# Recognition of a CENP-V/GFA domain by a nanobody

A tyrosine in a β-strand, offering its backbone for hydrogen bonding and its ring for packing, marks this site on a fungal CENP-V/GFA domain-containing protein. All structures and outcomes here are computed, and none has been confirmed by experiment.

Target: MEGECLCKAVAVKVNDDNLFGEQRRGHLCHCNNCRKVAGGIFGTNLTIEEEKVEFPKGKDNIKVYSDPDTLSGTPVKRYFCQTCGVPIMSITPIFKGKIILKLGLYPKVPVPEWESFAERRQRWETPFEGTIQYKTKSFGEKLPGSPEKAEKVQFQQ

Starting nanobody: EVQLVESGGGLVQPGGSLRLSCAASGVTSSNYGMGWFRQAPGKGREFVATHTRYNGKVRTNYADSVKGRFTISRDNAGNSVYLQMNSLRAEDTAVYYCLFFDFDSTSLFSEGFYWGQGTQVTVSS

Numbering is sequential along each chain, with no antibody scheme. Every substitution is in the binder and is compared with the working design, the best so far.

Step 1. Leu99Lys/Ser105Leu/Phe109Ile alters CDR3, where Leu99 touches target Pro93, Ser105 grazes target Val64, Ser66 and Lys77, and Phe109 rests against target Glu50, Phe55 and Ile99. The predicted outcome is a large loss of binding. No reliable pose emerges, so contacts cannot assign the cause.

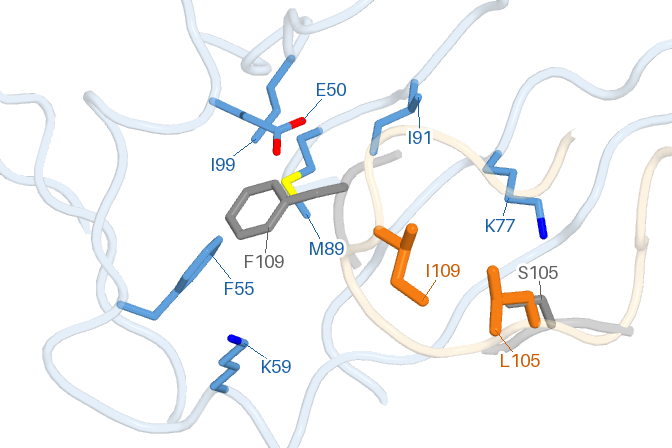
Phe109Ile and Ser105Leu near target Glu50, Phe55, Lys77 and Ile99, with old side chains gray, new ones orange and target residues blue. Here and below, any dashes link polar atoms that lie close in one sampled model; the description keeps to bonds found in a majority of the models.

Step 2. Tyr54Ile/Leu99Thr/Glu111Tyr replaces a CDR2 ring lying on target Pro68, the leucine on target Pro93, and a CDR3 glutamate brushing target Lys77. The modelled complex shows impaired binding. Its pose is uncertain, though reduced cover for the two target prolines may contribute.

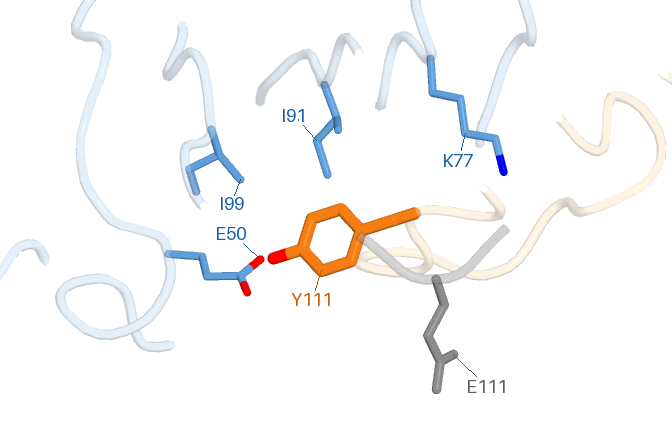
Glu111Tyr, overlaid on the earlier pose, near target Lys77, Ile91 and Ile99.

Step 3. Ser107Gly removes the side chain from a CDR3 residue whose backbone hydrogen-bonds to target Tyr79. Predicted affinity improves greatly, and the variant becomes the working design. The bond persists, while binder Thr50, Thr52 and Asn61 gain contacts with target Ser72 and Gly73. Glycine probably permits a backbone shape that seats the whole binder better.

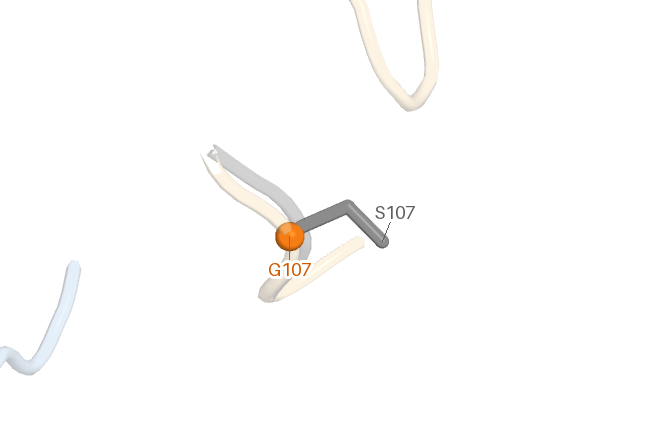
Ser107Gly, with no target residue close enough to be drawn.

Step 4. Leu108Ile moves the branch point of a CDR3 side chain lying against target Phe55, Lys59, Tyr79 and Met89. The variant is predicted to bind comparably and is not adopted. Isoleucine meets the same residues, suggesting that this patch accepts either shape.

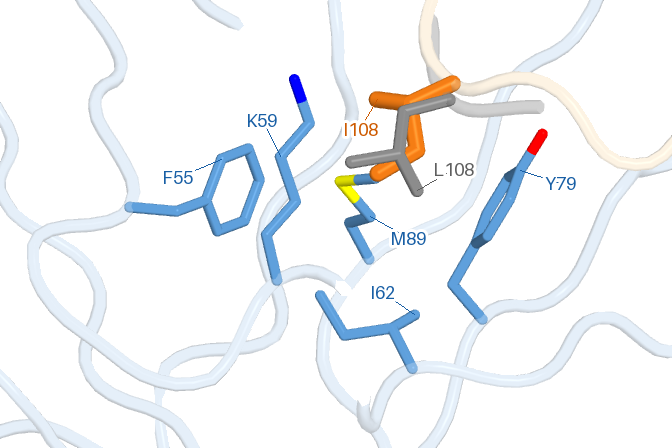
Leu108Ile among target Phe55, Lys59, Ile62, Tyr79 and Met89.

Step 5. Phe109Leu replaces the ring now touching target Glu50, Phe55, Met89, Ile91 and Ile99. The computed outcome is a large loss of binding. Leucine no longer reaches target Phe55 or Met89, and the contacts gained in step 3 disappear. In this version of CDR3, the ring seems to steady the pose.

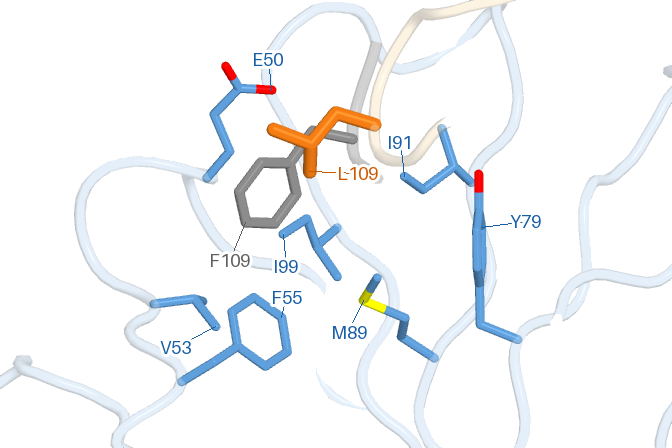
Phe109Leu near target Glu50, Phe55, Met89, Ile91 and Ile99.

Step 6. Lys57Arg/Thr106Ser/Gly107Ser changes a CDR2 lysine with no lasting contact, a threonine on target Val64, and the glycine bonded to target Tyr79. The modelled complex shows severely impaired binding. Ser106 only skims the target, and the gains of step 3 are undone. Restoring Ser107 is the likeliest cause, although the lost threonine methyl may also matter.

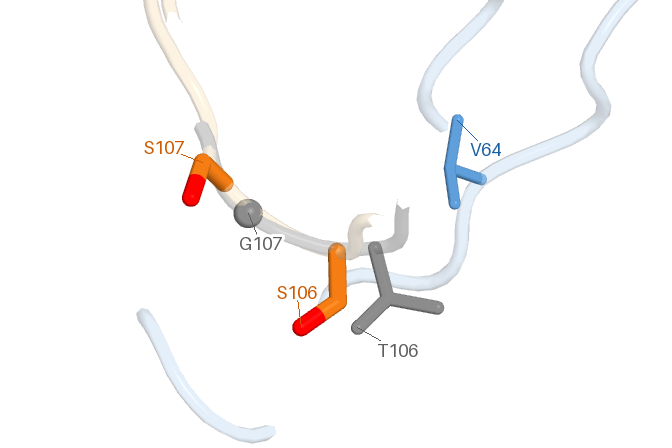
Thr106Ser and Gly107Ser beside target Val64.

Step 7. Phe101Leu/Gly107Leu replaces a CDR3 ring spanning target Gly73, Thr74 and Pro75, along with the glycine at target Tyr79. Predicted affinity declines sharply. Leu101 touches target Pro75 and Lys77 instead, and Leu107 keeps the backbone bond. Either the missing ring or the added bulk could unsettle the binder's hold on target Ser72 and Gly73.

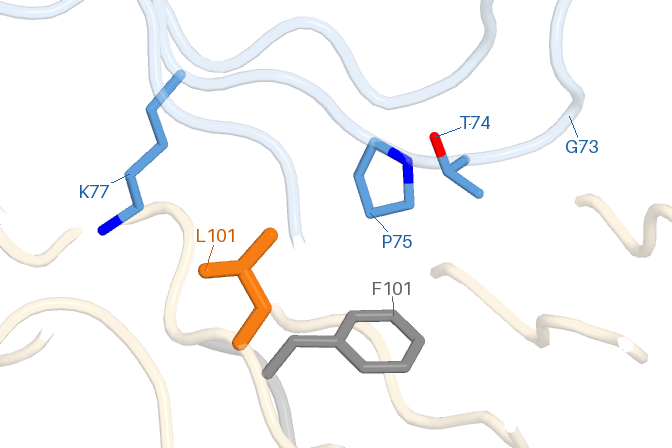
Phe101Leu near target Gly73, Thr74, Pro75 and Lys77.

Step 8. Ser105Tyr/Leu108Glu changes a serine now hydrogen-bonded to target Lys77 and the leucine against target Phe55, Lys59, Tyr79 and Met89. The variant is predicted to be a weaker binder. The pose shifts, Tyr105 loses the serine's bonds, and Glu108 pairs with target Lys59. That salt bridge apparently cannot repay the lost bonds and nonpolar packing.

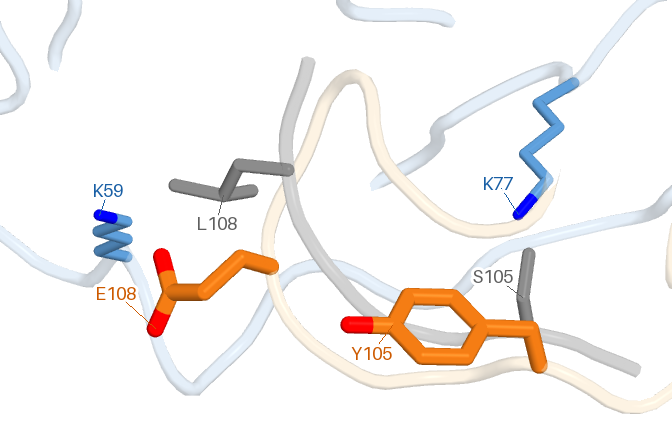
Leu108Glu and Ser105Tyr near target Lys59 and Lys77, with the old binder overlaid on the new pose.

Step 9. Tyr54Arg/Leu99Tyr/Phe101Lys alters the side chains covering target Pro68, Pro93 and Pro75, respectively. The predicted outcome is a large loss of binding. No dependable pose is found, but charged groups plausibly make poor partners for proline rings.

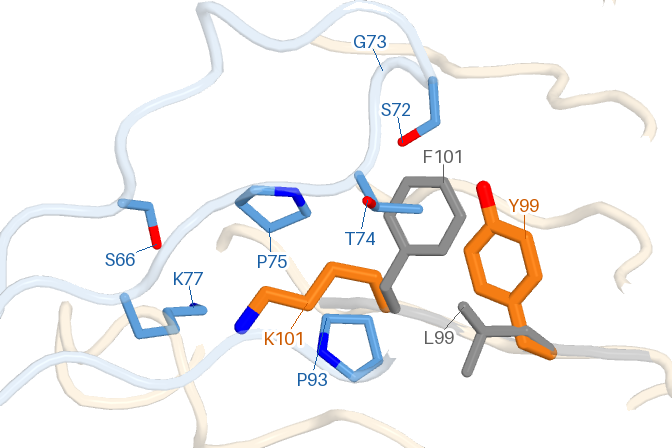
Phe101Lys and Leu99Tyr, overlaid on the earlier pose, near target Gly73, Thr74, Pro75 and Pro93.

Step 10. Phe109Tyr adds a hydroxyl to the ring among target Glu50, Phe55, Met89, Ile91 and Ile99. The modelled complex shows essentially unchanged binding, and phenylalanine stays. Tyrosine hydrogen-bonds to the backbone of target Val53 but leaves target Met89 and Ile91, perhaps an even trade.

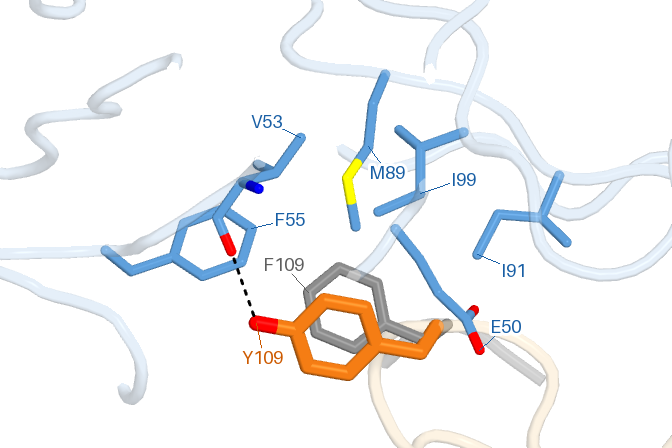
Phe109Tyr near target Glu50, Val53, Phe55 and Ile99.

Step 11. Phe103Ile/Gly107Asn/Phe109Ala replaces a CDR3 ring on target Pro68 and Pro75, the glycine at target Tyr79, and the ring beside target Phe55. Predicted affinity falls steeply. All three new residues make backbone bonds, but the packing of both rings is gone. Lost surface, the lost glycine or both may be responsible.

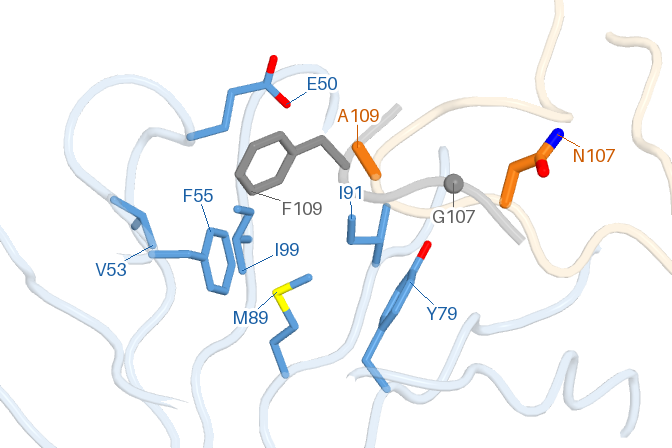
Phe109Ala and Gly107Asn near target Phe55, Tyr79, Met89 and Ile99.

Step 12. Phe101Val shrinks the side chain across target Gly73, Thr74 and Pro75. The variant is predicted to be a much weaker binder. No trustworthy pose remains, and since the substitution stands alone, it suggests that this loop needs the broad face of the ring.

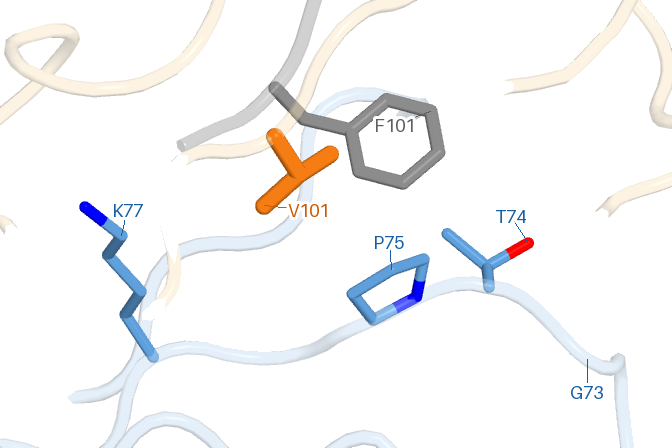
Phe101Val near target Gly73, Thr74, Pro75 and Lys77.

Step 13. Thr50Arg lengthens a CDR2 residue hydrogen-bonded to the backbone of target Ser72. The computed outcome is a large loss of binding. Arginine forms a salt bridge with target Asp69 and bonds to the backbone of target Pro68 and Gly73, but binder Phe47, Thr52 and Tyr54 lose packing contacts. Its bulk probably displaces these neighbours.

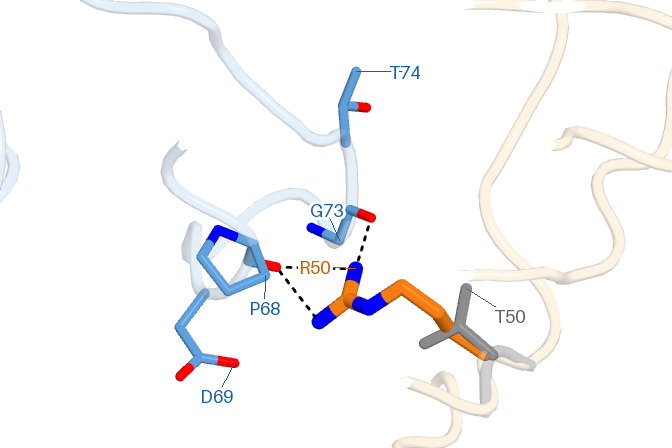
Thr50Arg near target Pro68, Asp69 and Gly73, with the old binder overlaid on the new pose.

Step 14. Tyr54Val/Ser105Gln/Leu108Tyr changes the ring on target Pro68, the serine bonded to target Lys77, and the leucine beside target Phe55 and Tyr79. The modelled complex shows greatly impaired binding. The pose is too uncertain to explain why.

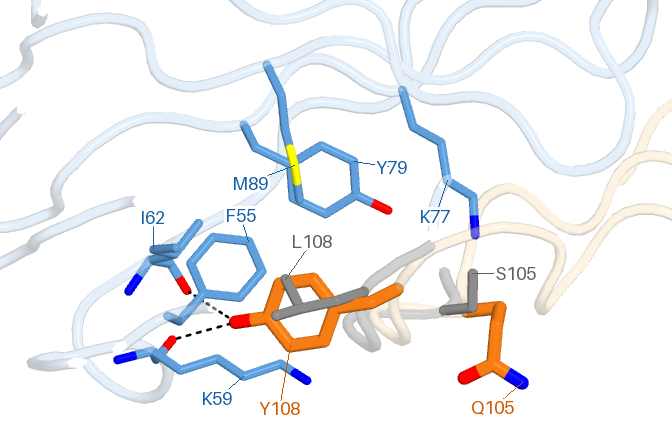
Leu108Tyr and Ser105Gln near target Phe55, Lys59, Lys77 and Tyr79.

Step 15. Phe103Tyr/Leu108Ile alters the ring on target Pro68 and Pro75 and the leucine beside target Phe55 and Tyr79. Predicted affinity improves, and both substitutions enter the working design. Tyr103 keeps its packing and adds a hydrogen bond to the backbone of target Gly73, while Ile108 also reaches target Ile62. Because Leu108Ile alone was neutral, the new hydroxyl is the likelier source of the gain.

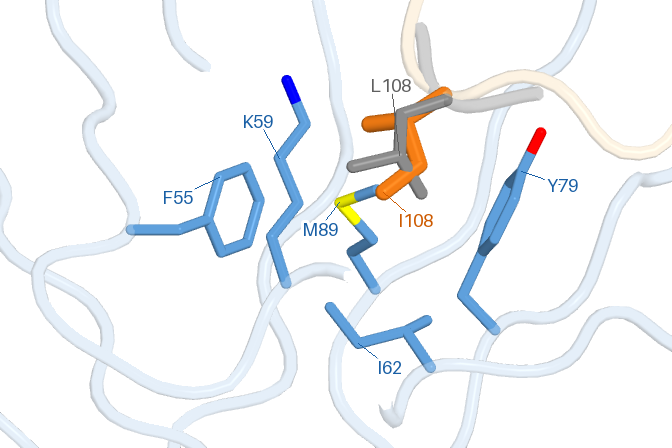
Leu108Ile among target Phe55, Lys59, Ile62, Tyr79 and Met89.

Step 16. Asn55Arg/Phe109Leu/Glu111Pro changes two residues without lasting contacts, in CDR2 and CDR3, and the ring now on target Glu50, Phe55 and Ile99. The variant is predicted to be a stronger binder and becomes the working design. Arg55 makes no steady contact, and Leu109 touches only target Ile99. Pro111 lies against target Ile91 and bonds through its backbone to target Lys77. Proline may brace the loop and offset the leucine that was costly in step 5, though its effect is not isolated.

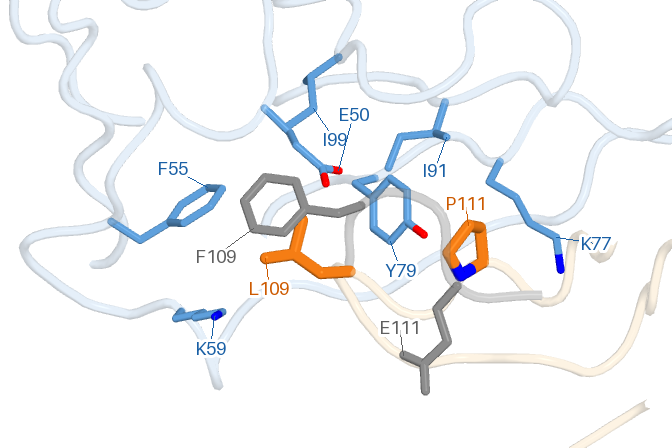
Phe109Leu and Glu111Pro near target Phe55, Lys77, Ile91 and Ile99.

Step 17. Phe101His/Tyr103Phe changes the ring across target Gly73, Thr74 and Pro75 and removes the hydroxyl bonded to target Gly73. The predicted outcome is a large loss of binding. His101 touches target Ser66, Pro75 and Lys77 instead, Phe103 leaves target Pro75, and the binder's bonds to target Ser72 vanish. Both substitutions plausibly loosen the grip on this loop.

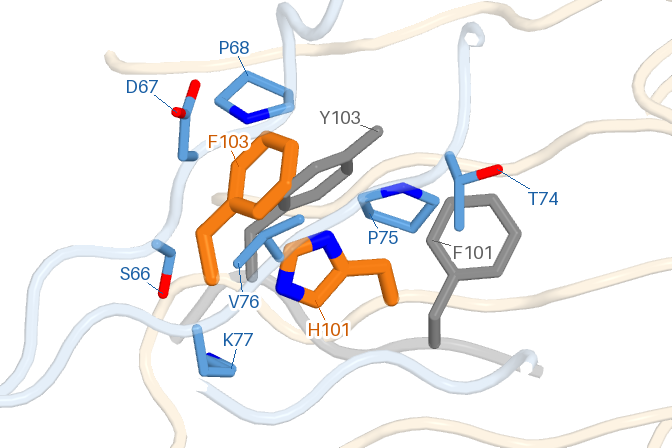
Tyr103Phe and Phe101His near target Ser66, Pro68, Thr74, Pro75 and Lys77.

The best design overall is that of step 16, carrying Asn55Arg/Phe103Tyr/Ser107Gly/Leu108Ile/Phe109Leu/Glu111Pro. It has a confidently modelled interface and is predicted to bind far better than the starting nanobody.

Final nanobody: EVQLVESGGGLVQPGGSLRLSCAASGVTSSNYGMGWFRQAPGKGREFVATHTRYRGKVRTNYADSVKGRFTISRDNAGNSVYLQMNSLRAEDTAVYYCLFFDYDSTGILSPGFYWGQGTQVTVSS

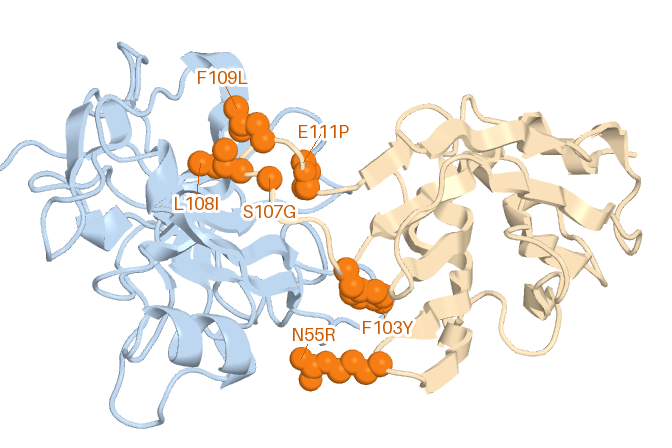
The final complex, with the target pale blue, the binder pale orange and side chains that differ from the start as orange spheres.

The predictions favor a CDR3 whose backbone hydrogen-bonds to target Ser66, Lys77 and Tyr79, with glycine at binder position 107. On the target loop from Pro68 to Pro75, they favor binder Phe101 for its flat face, Tyr103 for its ring and hydroxyl, and compact Thr50 to bond with target Ser72. The target's nonpolar patch around Phe55 and Tyr79 accepts leucine or isoleucine at binder position 108. Position 109 suits an aromatic ring, with leucine succeeding only in a design that also carries Pro111. Binder Tyr54, Leu99 and Ser105 seem worth keeping, although they were changed only in combinations.

The predictions argue against shrinking binder Phe101, placing a side chain at 107, or trading close packing for a salt bridge at 50 or 108.